How does a binder grip a patch of greasy side chains when charges surround it? That is the problem posed by this largely helical site on a PadR family transcriptional regulator from a Candidatus Bathyarchaeota archaeon, where tryptophan, leucine and isoleucine lie among glutamates, lysines and arginines.

Target sequence: MSGEERLVKATIRGLSRAIILWLLLGEGMSGYKLTKEMRRITGQPYTPGVIYPLLYELEEKRLIIGEWMQKGRRKLKHYSITDEGRKVLNNIRGALEKPIKDLLMDLIE

Starting nanobody (VHH): QVQLVESGGGLVQAGGSLRLSCAASGSISNILFMGWYRQAPGKQREVVATSFRTGITLYADSVKGRFTISRDNDKNTVDLQMNNLKPEDTADYYCRAFTYDGSGNPLDYWGQGTQVTVSS

Predicted starting complex, target first:
């Protein structure tokens, strides 16, 4: 991976925690499903090695809760957002709204 | 005060189709996502599909390819087109809408539900 590719990837990945909280706002899910949806929605090559450290951080901060659930014959750790996670997501939304949103729109369009 | 009203449930034979509709009554702006959830007898409520304001959608694996969620931001409605229905799709289906109020408090709205029964 080139230095330019690393810079582009890091820039996009800076939003990963916010996107994780946003997706979990609509649906609790396993880390496996979350990794798959993050790849699909962002077009970025998210891996479990990238996603699970973020989940551990968010869980340690009590922004999400992980619970083991029986799914058929196996166990899955199922993550859901907490009330504090919803508040933090709103704070992130507010921080991005002005002026970062406008600057990004100028850059992209 | 916002209320969500579901419609379109009913009895259908396996392989058939139904379309659920949900409309938000009252004045509500900046709905961040709307979605459909279901609860079968003896089971916990599960997500079926969600639609974000930007058109990004999420589907439960069990309905992917058979169900299509669509949202009209102008009318604050969300529909669920359910094709190739199976007996395991039998459940009460609930509409959900999520927003933040002007002070940043999360606001969740749920409908009363509409019953879908799929006979074999």
């Amino acid at each position: 991976m080139s230095g330019e590719e690393r810079l582009v990837k890091a820039t996009i990945r800076g939003l990963s925690r916010a996107i994780i909280l946003w997706l979990l706002l609509g649906e609790g899910m396993s880390g496996y499903k979350l990794t798959k949806e993050m790849r699909r929605i962002t077009g970025q090559p998210y891996t479990p090695g990238v996603i699970y450290p973020l989940l551990y951080e968010l869980e340690e901060k009590r922004l999400i809760i992980g619970e083991w659930m029986q799914k058929g014959r196996r166990k899955l750790k199922h993550y859901s957002i907490t009330d504090e996670g919803r508040k933090v997501l709103n704070n992130i939304r507010g921080a991005l709204e002005k002026p970062i949103k406008d600057l990004l729109m100028d850059l992209i369009e | 005060q916002v209320q969500l009203v579901e419609s379109g449930g009913g009895l259908v034979q396996a392989g058939g189709s139904l379309r659920l509709s949900c409309a938000a009554s009252g004045s509500i702006s900046n709905i961040l996502f709307m979605g459909w959830y279901r609860q079968a007898p003896g089971k916990q409520r599960e997500v079926v599909a969600t639609s974000f304001r930007t058109g990004i959608t999420l589907y439960a694996d069990s309905v992917k390819g058979r169900f299509t969620i669509s949202r009209d931001n102008d009318k604050n409605t969300v529909d669920l087109q359910m094709n190739n229905l199976k007996p395991e799709d039998t459940a009460d289906y609930y509409c959900r809408a999520f927003t933040y109020d002007g002070s940043g408090n999360p606001l969740d709205y749920w409908g009363q539900g509409t019953q879908v029964t799929v006979s074999s």

Every structure and binding outcome here is a computed prediction, untested by experiment. Residues are numbered sequentially along each chain, not by an antibody scheme.

In the starting model, the binder's F33 (CDR1), F52 (CDR2) and F98 (CDR3) cover target W22, L23, L25 and G26. More of CDR2 runs along target K33, E37, R40 and I41, while CDR3 reaches target R86, N90 and R93. This design is the first running best.

## Variant 1: F98Y and Y100F

Together, the CDR3 changes F98Y and Y100F are predicted to diminish binding. Beforehand, F98 rests on target L25, while Y100 lies against target N90 and R93 and hydrogen-bonds to the backbone of R86. The pair effectively moves a hydroxyl from one ring to the other, but the variant has no reliable pose to show why that hurts.

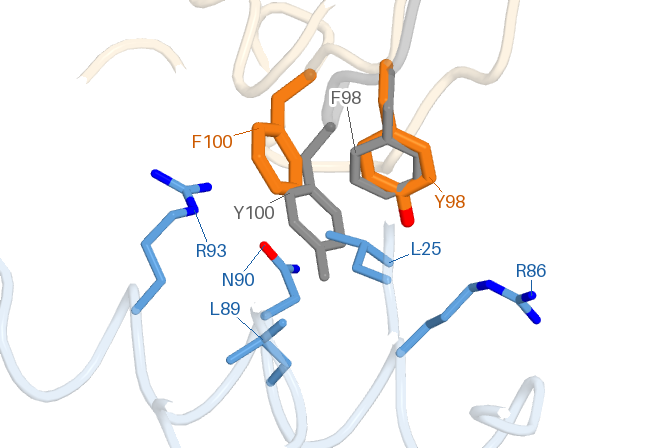
F98Y and Y100F, with old side chains in gray, new ones in orange, and target L25, R86, N90 and R93 in blue. Throughout, dashed lines are the polar contacts of just the one model drawn; the discussion ignores those that don't recur across predictions.

## Variant 2: F33L and Y100F

Pairing F33L in CDR1 with Y100F is predicted to boost binding greatly. F33 touched target L25 and G26; the smaller leucine meets W22 and L25. F100 gives up the tyrosine's hydrogen bond but stays against target N90 and R93. Elsewhere, binder F98 reaches target W22, binder T50 hydrogen-bonds to the target G26 backbone, and the binder's G104 backbone bonds to target N90. Leucine may let the surfaces settle closer, though neither change is isolated. Both enter the running best.

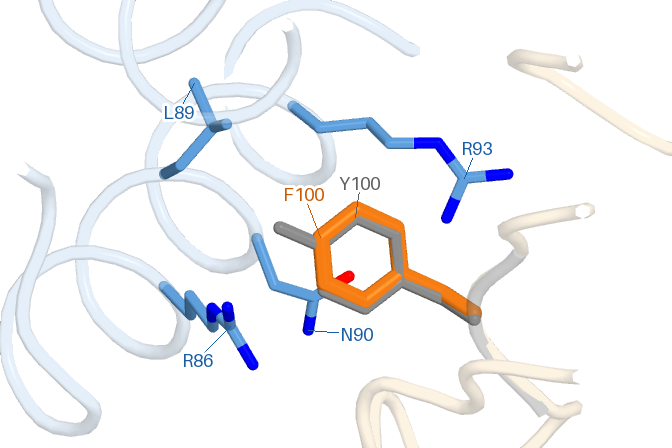
Y100F beside target R86, L89, N90 and R93.

## Variant 3: F52W and F98A

F52W in CDR2 and F98A in CDR3 are predicted to diminish binding sharply. Both phenylalanines touched target W22, with F52 also on target L23 and F98 on target L25. Enlarging one ring while deleting the other plausibly spoils the hydrophobic fit, although the variant cannot be placed with confidence.

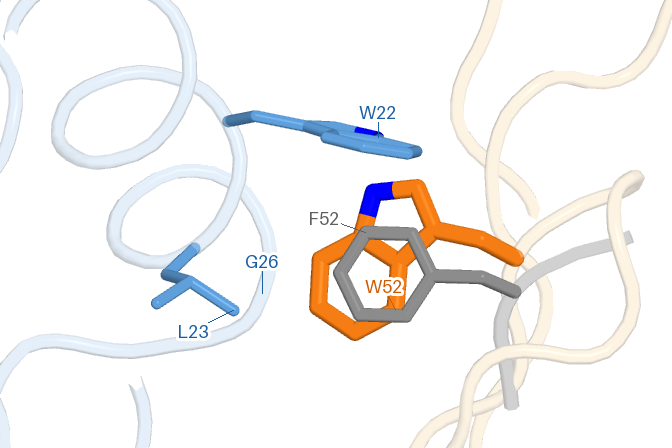
F52W with target W22, L23 and G26.

## Variant 4: L32G and F98Y

With L32G in CDR1 and F98Y, predicted binding is essentially unchanged. Glycine loses most of the leucine's contact with target W22, while Y98 keeps the ring on target W22 and L25. CDR3 shifts its contacts: the G104 backbone bonds to target R93 instead of N90, and P106 replaces F100 against target N90. Gains and losses may cancel, and neither change is kept.

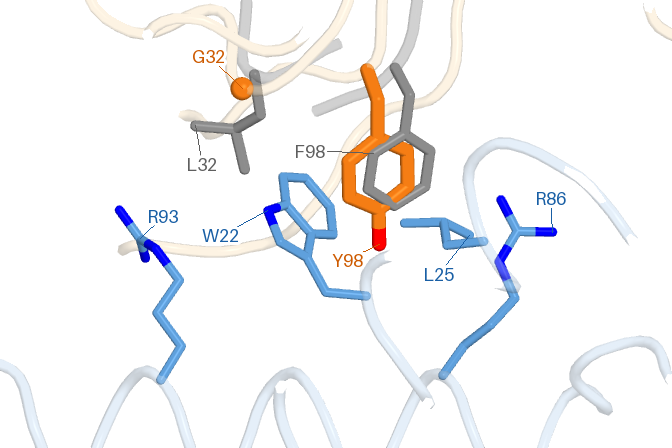
L32G and F98Y with target W22, L25, R86 and R93.

## Variant 5: T57I

The single CDR2 change T57I is predicted to diminish binding. Either residue hydrogen-bonds to target R40 through its backbone, so the contacts do not explain the preference for the smaller, polar threonine.

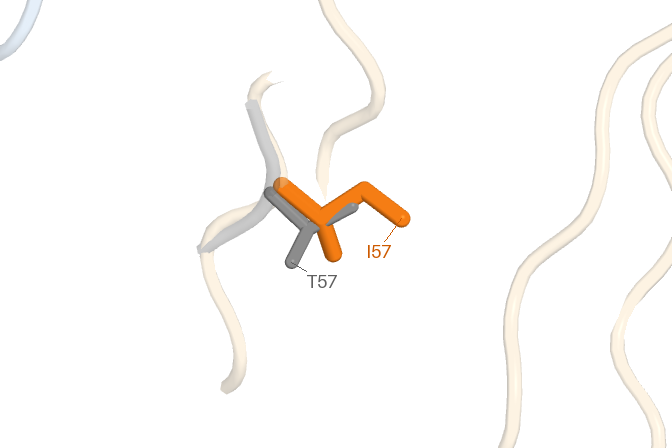
T57I, with no target residue near enough to be drawn.

## Variant 6: L58K and F100L

Combining L58K in CDR2 with F100L is predicted to diminish binding severely. L58 lay against target E27 and E37, and F100 against target N90 and R93. Lysine looks a natural partner for glutamates, yet no dependable pose emerges. Lost packing at either position could be responsible.

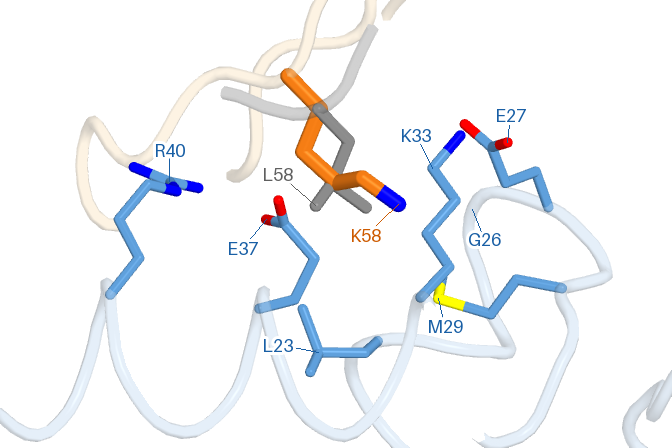
L58K amid target L23, E27, M29, K33, E37 and R40.

## Variant 7: L58N

On its own, L58N is predicted to diminish binding. Asparagine trades the leucine's packing on target E27 and E37 for a hydrogen bond to R40. Binder L33 picks up target G26, but both it and L32 leave target W22, and binder T50 loses its hydrogen bond. The new polar contact apparently cannot repay these losses.

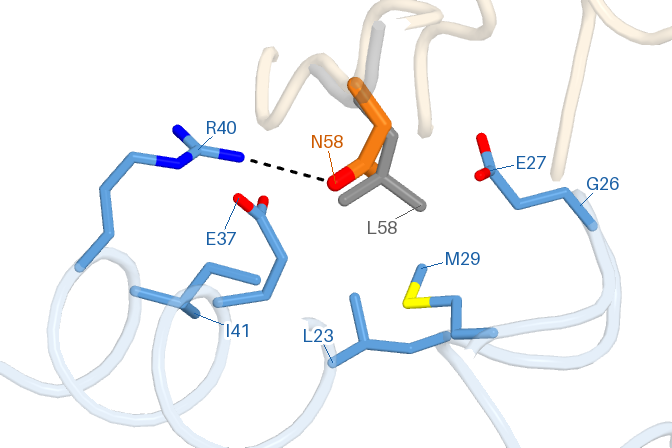
L58N with target E27, E37, R40 and their neighbours.

## Variant 8: I56M

I56M, in CDR2, is predicted to diminish binding. Isoleucine touches target I41, and the longer methionine reaches L23 as well. The contacts alone do not account for the result; one possibility is the cost of holding a more flexible side chain still.

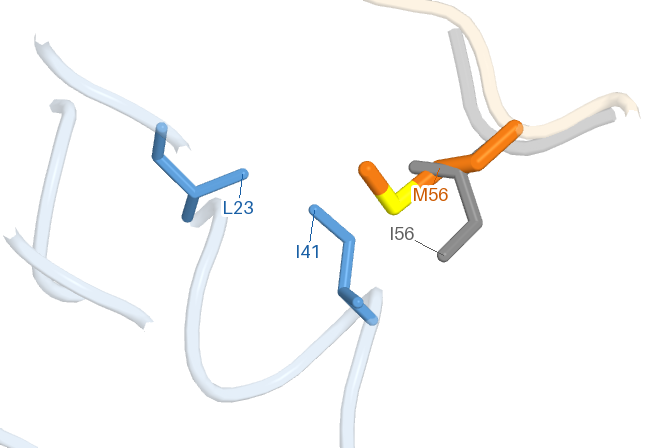
I56M beside target L23 and I41.

## Variant 9: T50N and L58I

The CDR2 changes T50N and L58I are predicted to diminish binding. N50 keeps the hydrogen bond to the target G26 backbone but lacks threonine's packing there, and I58 touches target M29 in place of E27 and E37. Binder F100 gains target R86, but CDR1 loses target W22, and binder D61 loses its salt bridge to target K33. Even modest differences in shape seem to spread across this interface.

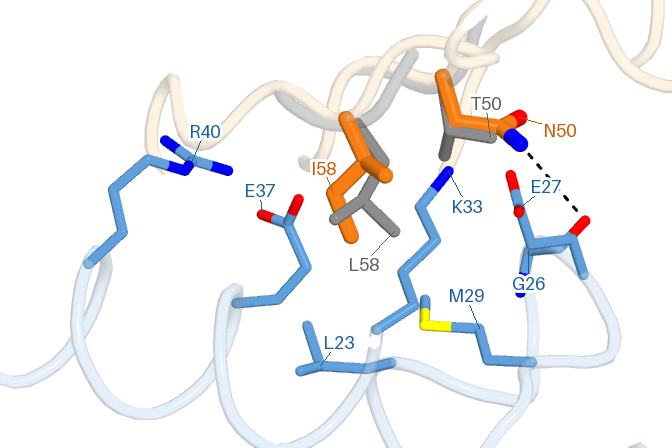
T50N and L58I with target G26, E27, M29, K33 and E37.

## Variant 10: N30S and Y59V

N30S in CDR1 and Y59V in CDR2 are predicted to boost binding. Position 30 has no lasting contact with the target before or after, and position 59 keeps its backbone hydrogen bond to target K33. The contacts leave the gain unexplained, and both changes join the running best.

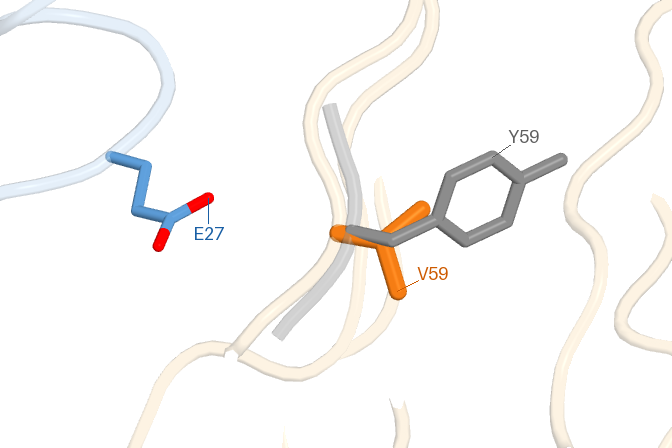
Y59V near target E27.

## Variant 11: T50Y and D108E

Making T50Y alongside D108E in CDR3 is predicted to diminish binding. Threonine bonded to the target G26 backbone; tyrosine covers target G26 and E27 and bonds to E27 and the L23 backbone. Other contacts appear, including a bond from binder Y37 to the target G26 backbone. However, E108 loses the aspartate's salt bridge to target R86 despite having the same charge, and CDR1 leaves target W22. These losses may outweigh the additions.

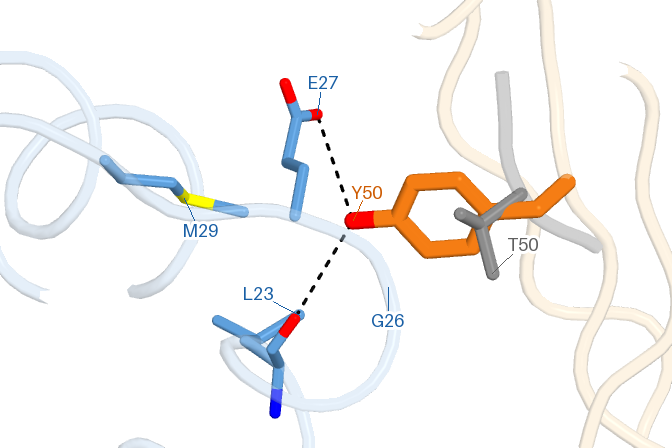
T50Y with target L23, G26, E27 and M29.

## Variant 12: L58V

L58V alone is predicted to diminish binding greatly. In the running best, leucine spans target L23, G26, E27, M29 and E37, whereas valine reaches only M29. CDR1 again loses target W22, and binder Y37 replaces T50 in bonding to the target G26 backbone. Since both side chains are hydrophobic, reach and shape seem to be what count.

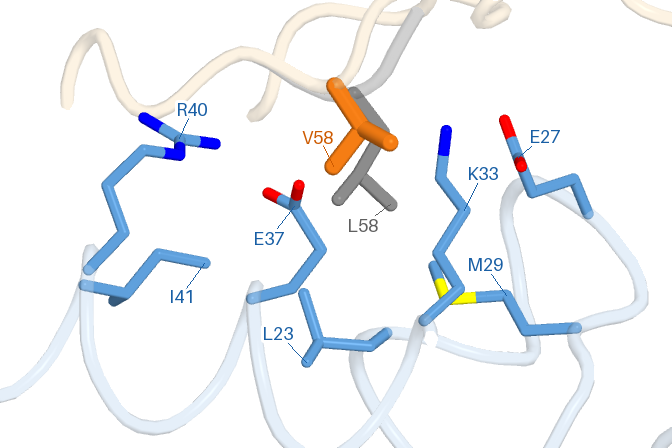
L58V among target L23, E27, M29 and E37.

## Variant 13: F52Y and F98I

F52Y with F98I is predicted to diminish binding steeply. The original rings covered target W22, L23 and L25, and their replacements yield no trustworthy pose. A hydroxyl near this greasy patch, the loss of a flat ring, or both could be the cause.

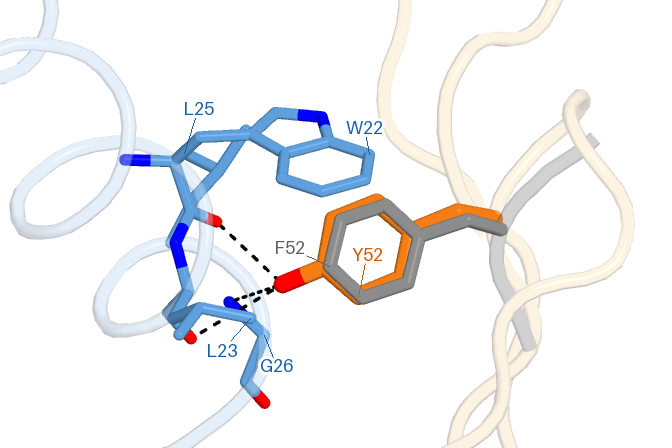
F52Y beside target W22, L23, L25 and G26.

## Variant 14: F98H and D108M

Within CDR3, F98H and D108M are predicted to diminish binding by a wide margin. F98 sat on target W22 and L25, and D108 paired with target R86. Histidine is more polar than phenylalanine and methionine cannot form a salt bridge, so either could hurt, but the new arrangement is too uncertain to inspect.

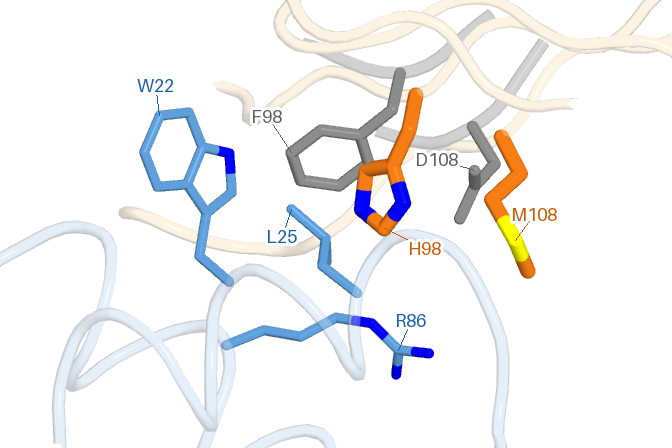
F98H and D108M with target W22, L25 and R86.

## Variant 15: R96W

At the base of CDR3, R96W is predicted to boost binding. Arginine hydrogen-bonded to the target L25 backbone but held a positive charge near target R86. Tryptophan instead lies against L25. Relief from repulsion, together with hydrophobic contact, probably outweighs the lost bond. The running best now carries W96.

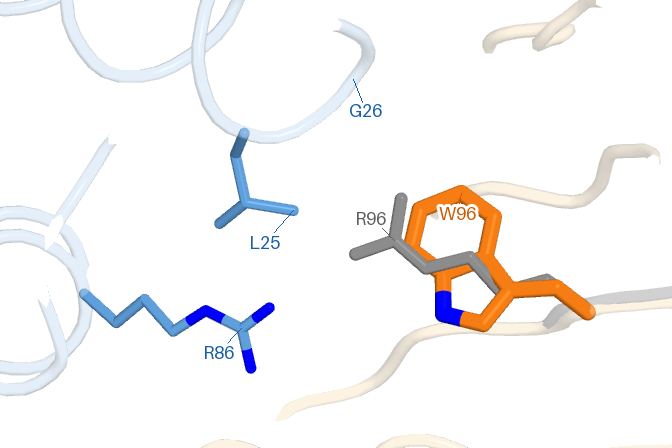
R96W beside target L25, G26 and R86.

## Variant 16: F100E and G104T

The CDR3 pair F100E and G104T is predicted to diminish binding strongly. Glutamate forms a salt bridge with target R93, replacing the ring's packing on N90 and R93. T104 only grazes target N90, where glycine made a backbone hydrogen bond, and binder W96 comes off target L25. The charge pair seems a poor exchange, and threonine may also restrict the loop's shape.

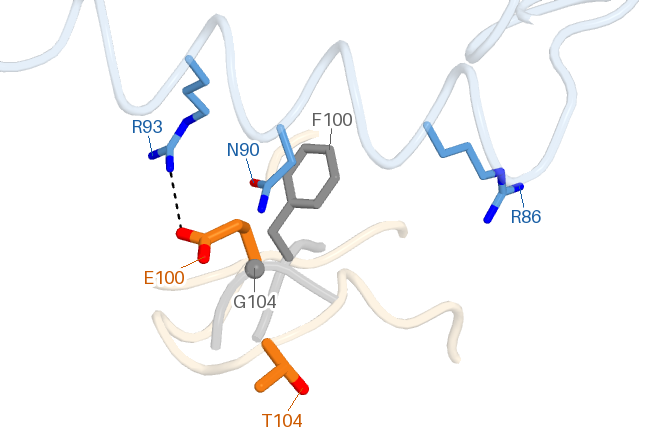
F100E and G104T with target R86, N90 and R93.

## Variant 17: L33F and I56L

The reversion L33F, made with I56L, is predicted to diminish binding. F33 keeps the leucine's contacts with target W22 and L25 and adds G26, but binder F98 loses target W22, perhaps crowded out. Meanwhile L56 scarcely reaches target I41, against which isoleucine rested. Either change could contribute.

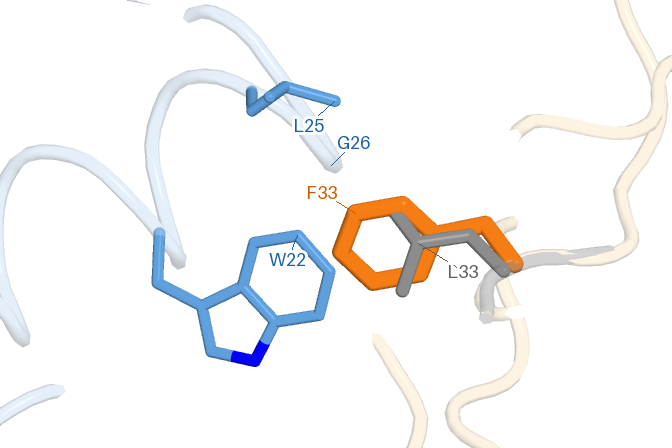
L33F with target W22, L25 and G26.

## Variant 18: L58E and W96Y

L58E plus W96Y is predicted to diminish binding heavily. L58 filled a spot bordered by target E27 and E37, and W96 covered target L25. Glutamate would likely be repelled there, and tyrosine offers a smaller ring, but without a credible pose both explanations are tentative.

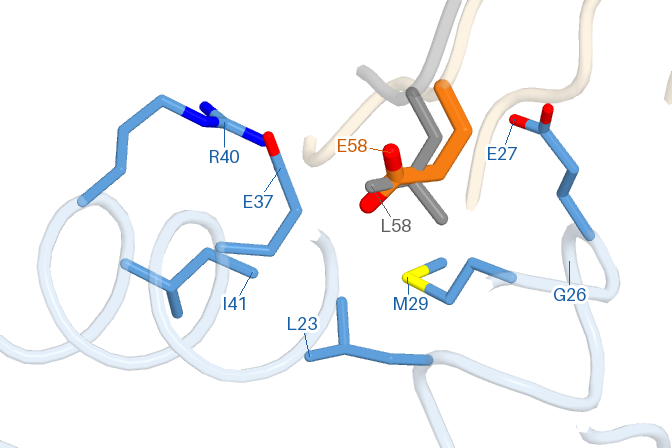
L58E amid target L23, E27, M29, E37 and R40.

## What this target wants

The overall best is variant 15, which carries N30S, F33L, Y59V, R96W and Y100F. Its interface is modelled with confidence, and it is predicted to bind far better than the starting nanobody.

Final sequence: QVQLVESGGGLVQAGGSLRLSCAASGSISSILLMGWYRQAPGKQREVVATSFRTGITLVADSVKGRFTISRDNDKNTVDLQMNNLKPEDTADYYCWAFTFDGSGNPLDYWGQGTQVTVSS

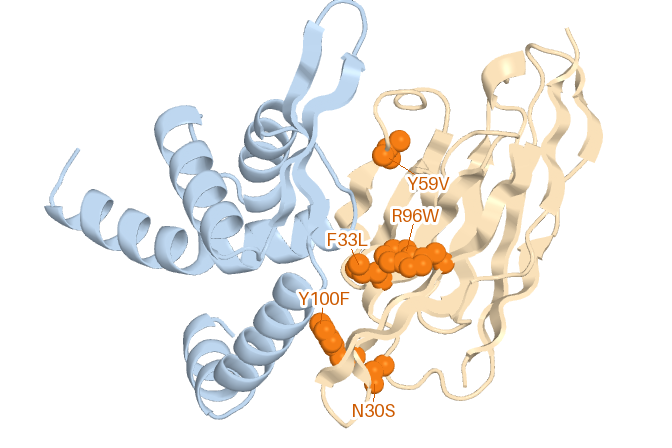
The final complex, with the target in pale blue, the binder in pale orange and side chains that differ from the start as orange spheres.

The predictions favor a fitted hydrophobic cover over target W22, L23 and L25, made of binder leucines at 32 and 33, phenylalanines at 52 and 98, and tryptophan at 96. Glycine at 32 with tyrosine at 98 is tolerated. In CDR2 they favor leucine at 58, small polar threonines at 50 and 57, and isoleucine at 56 against target I41. Around this core, binder F100 lays a ring on target N90 and R93, the backbones of binder 57, 59 and 104 supply hydrogen bonds, and binder D61 and D108 pair with the target's lysines and R86 respectively.

The single changes argue against a shorter or polar side chain at binder position 58, arginine at 96, methionine at 56 and isoleucine at 57. Less directly, the paired changes argue against enlarging 33, 50 or 52, removing the rings at 98 or 100, or replacing D108. Overall, the predictions favor preserving snug packing over adding a hydrogen bond or salt bridge at its expense.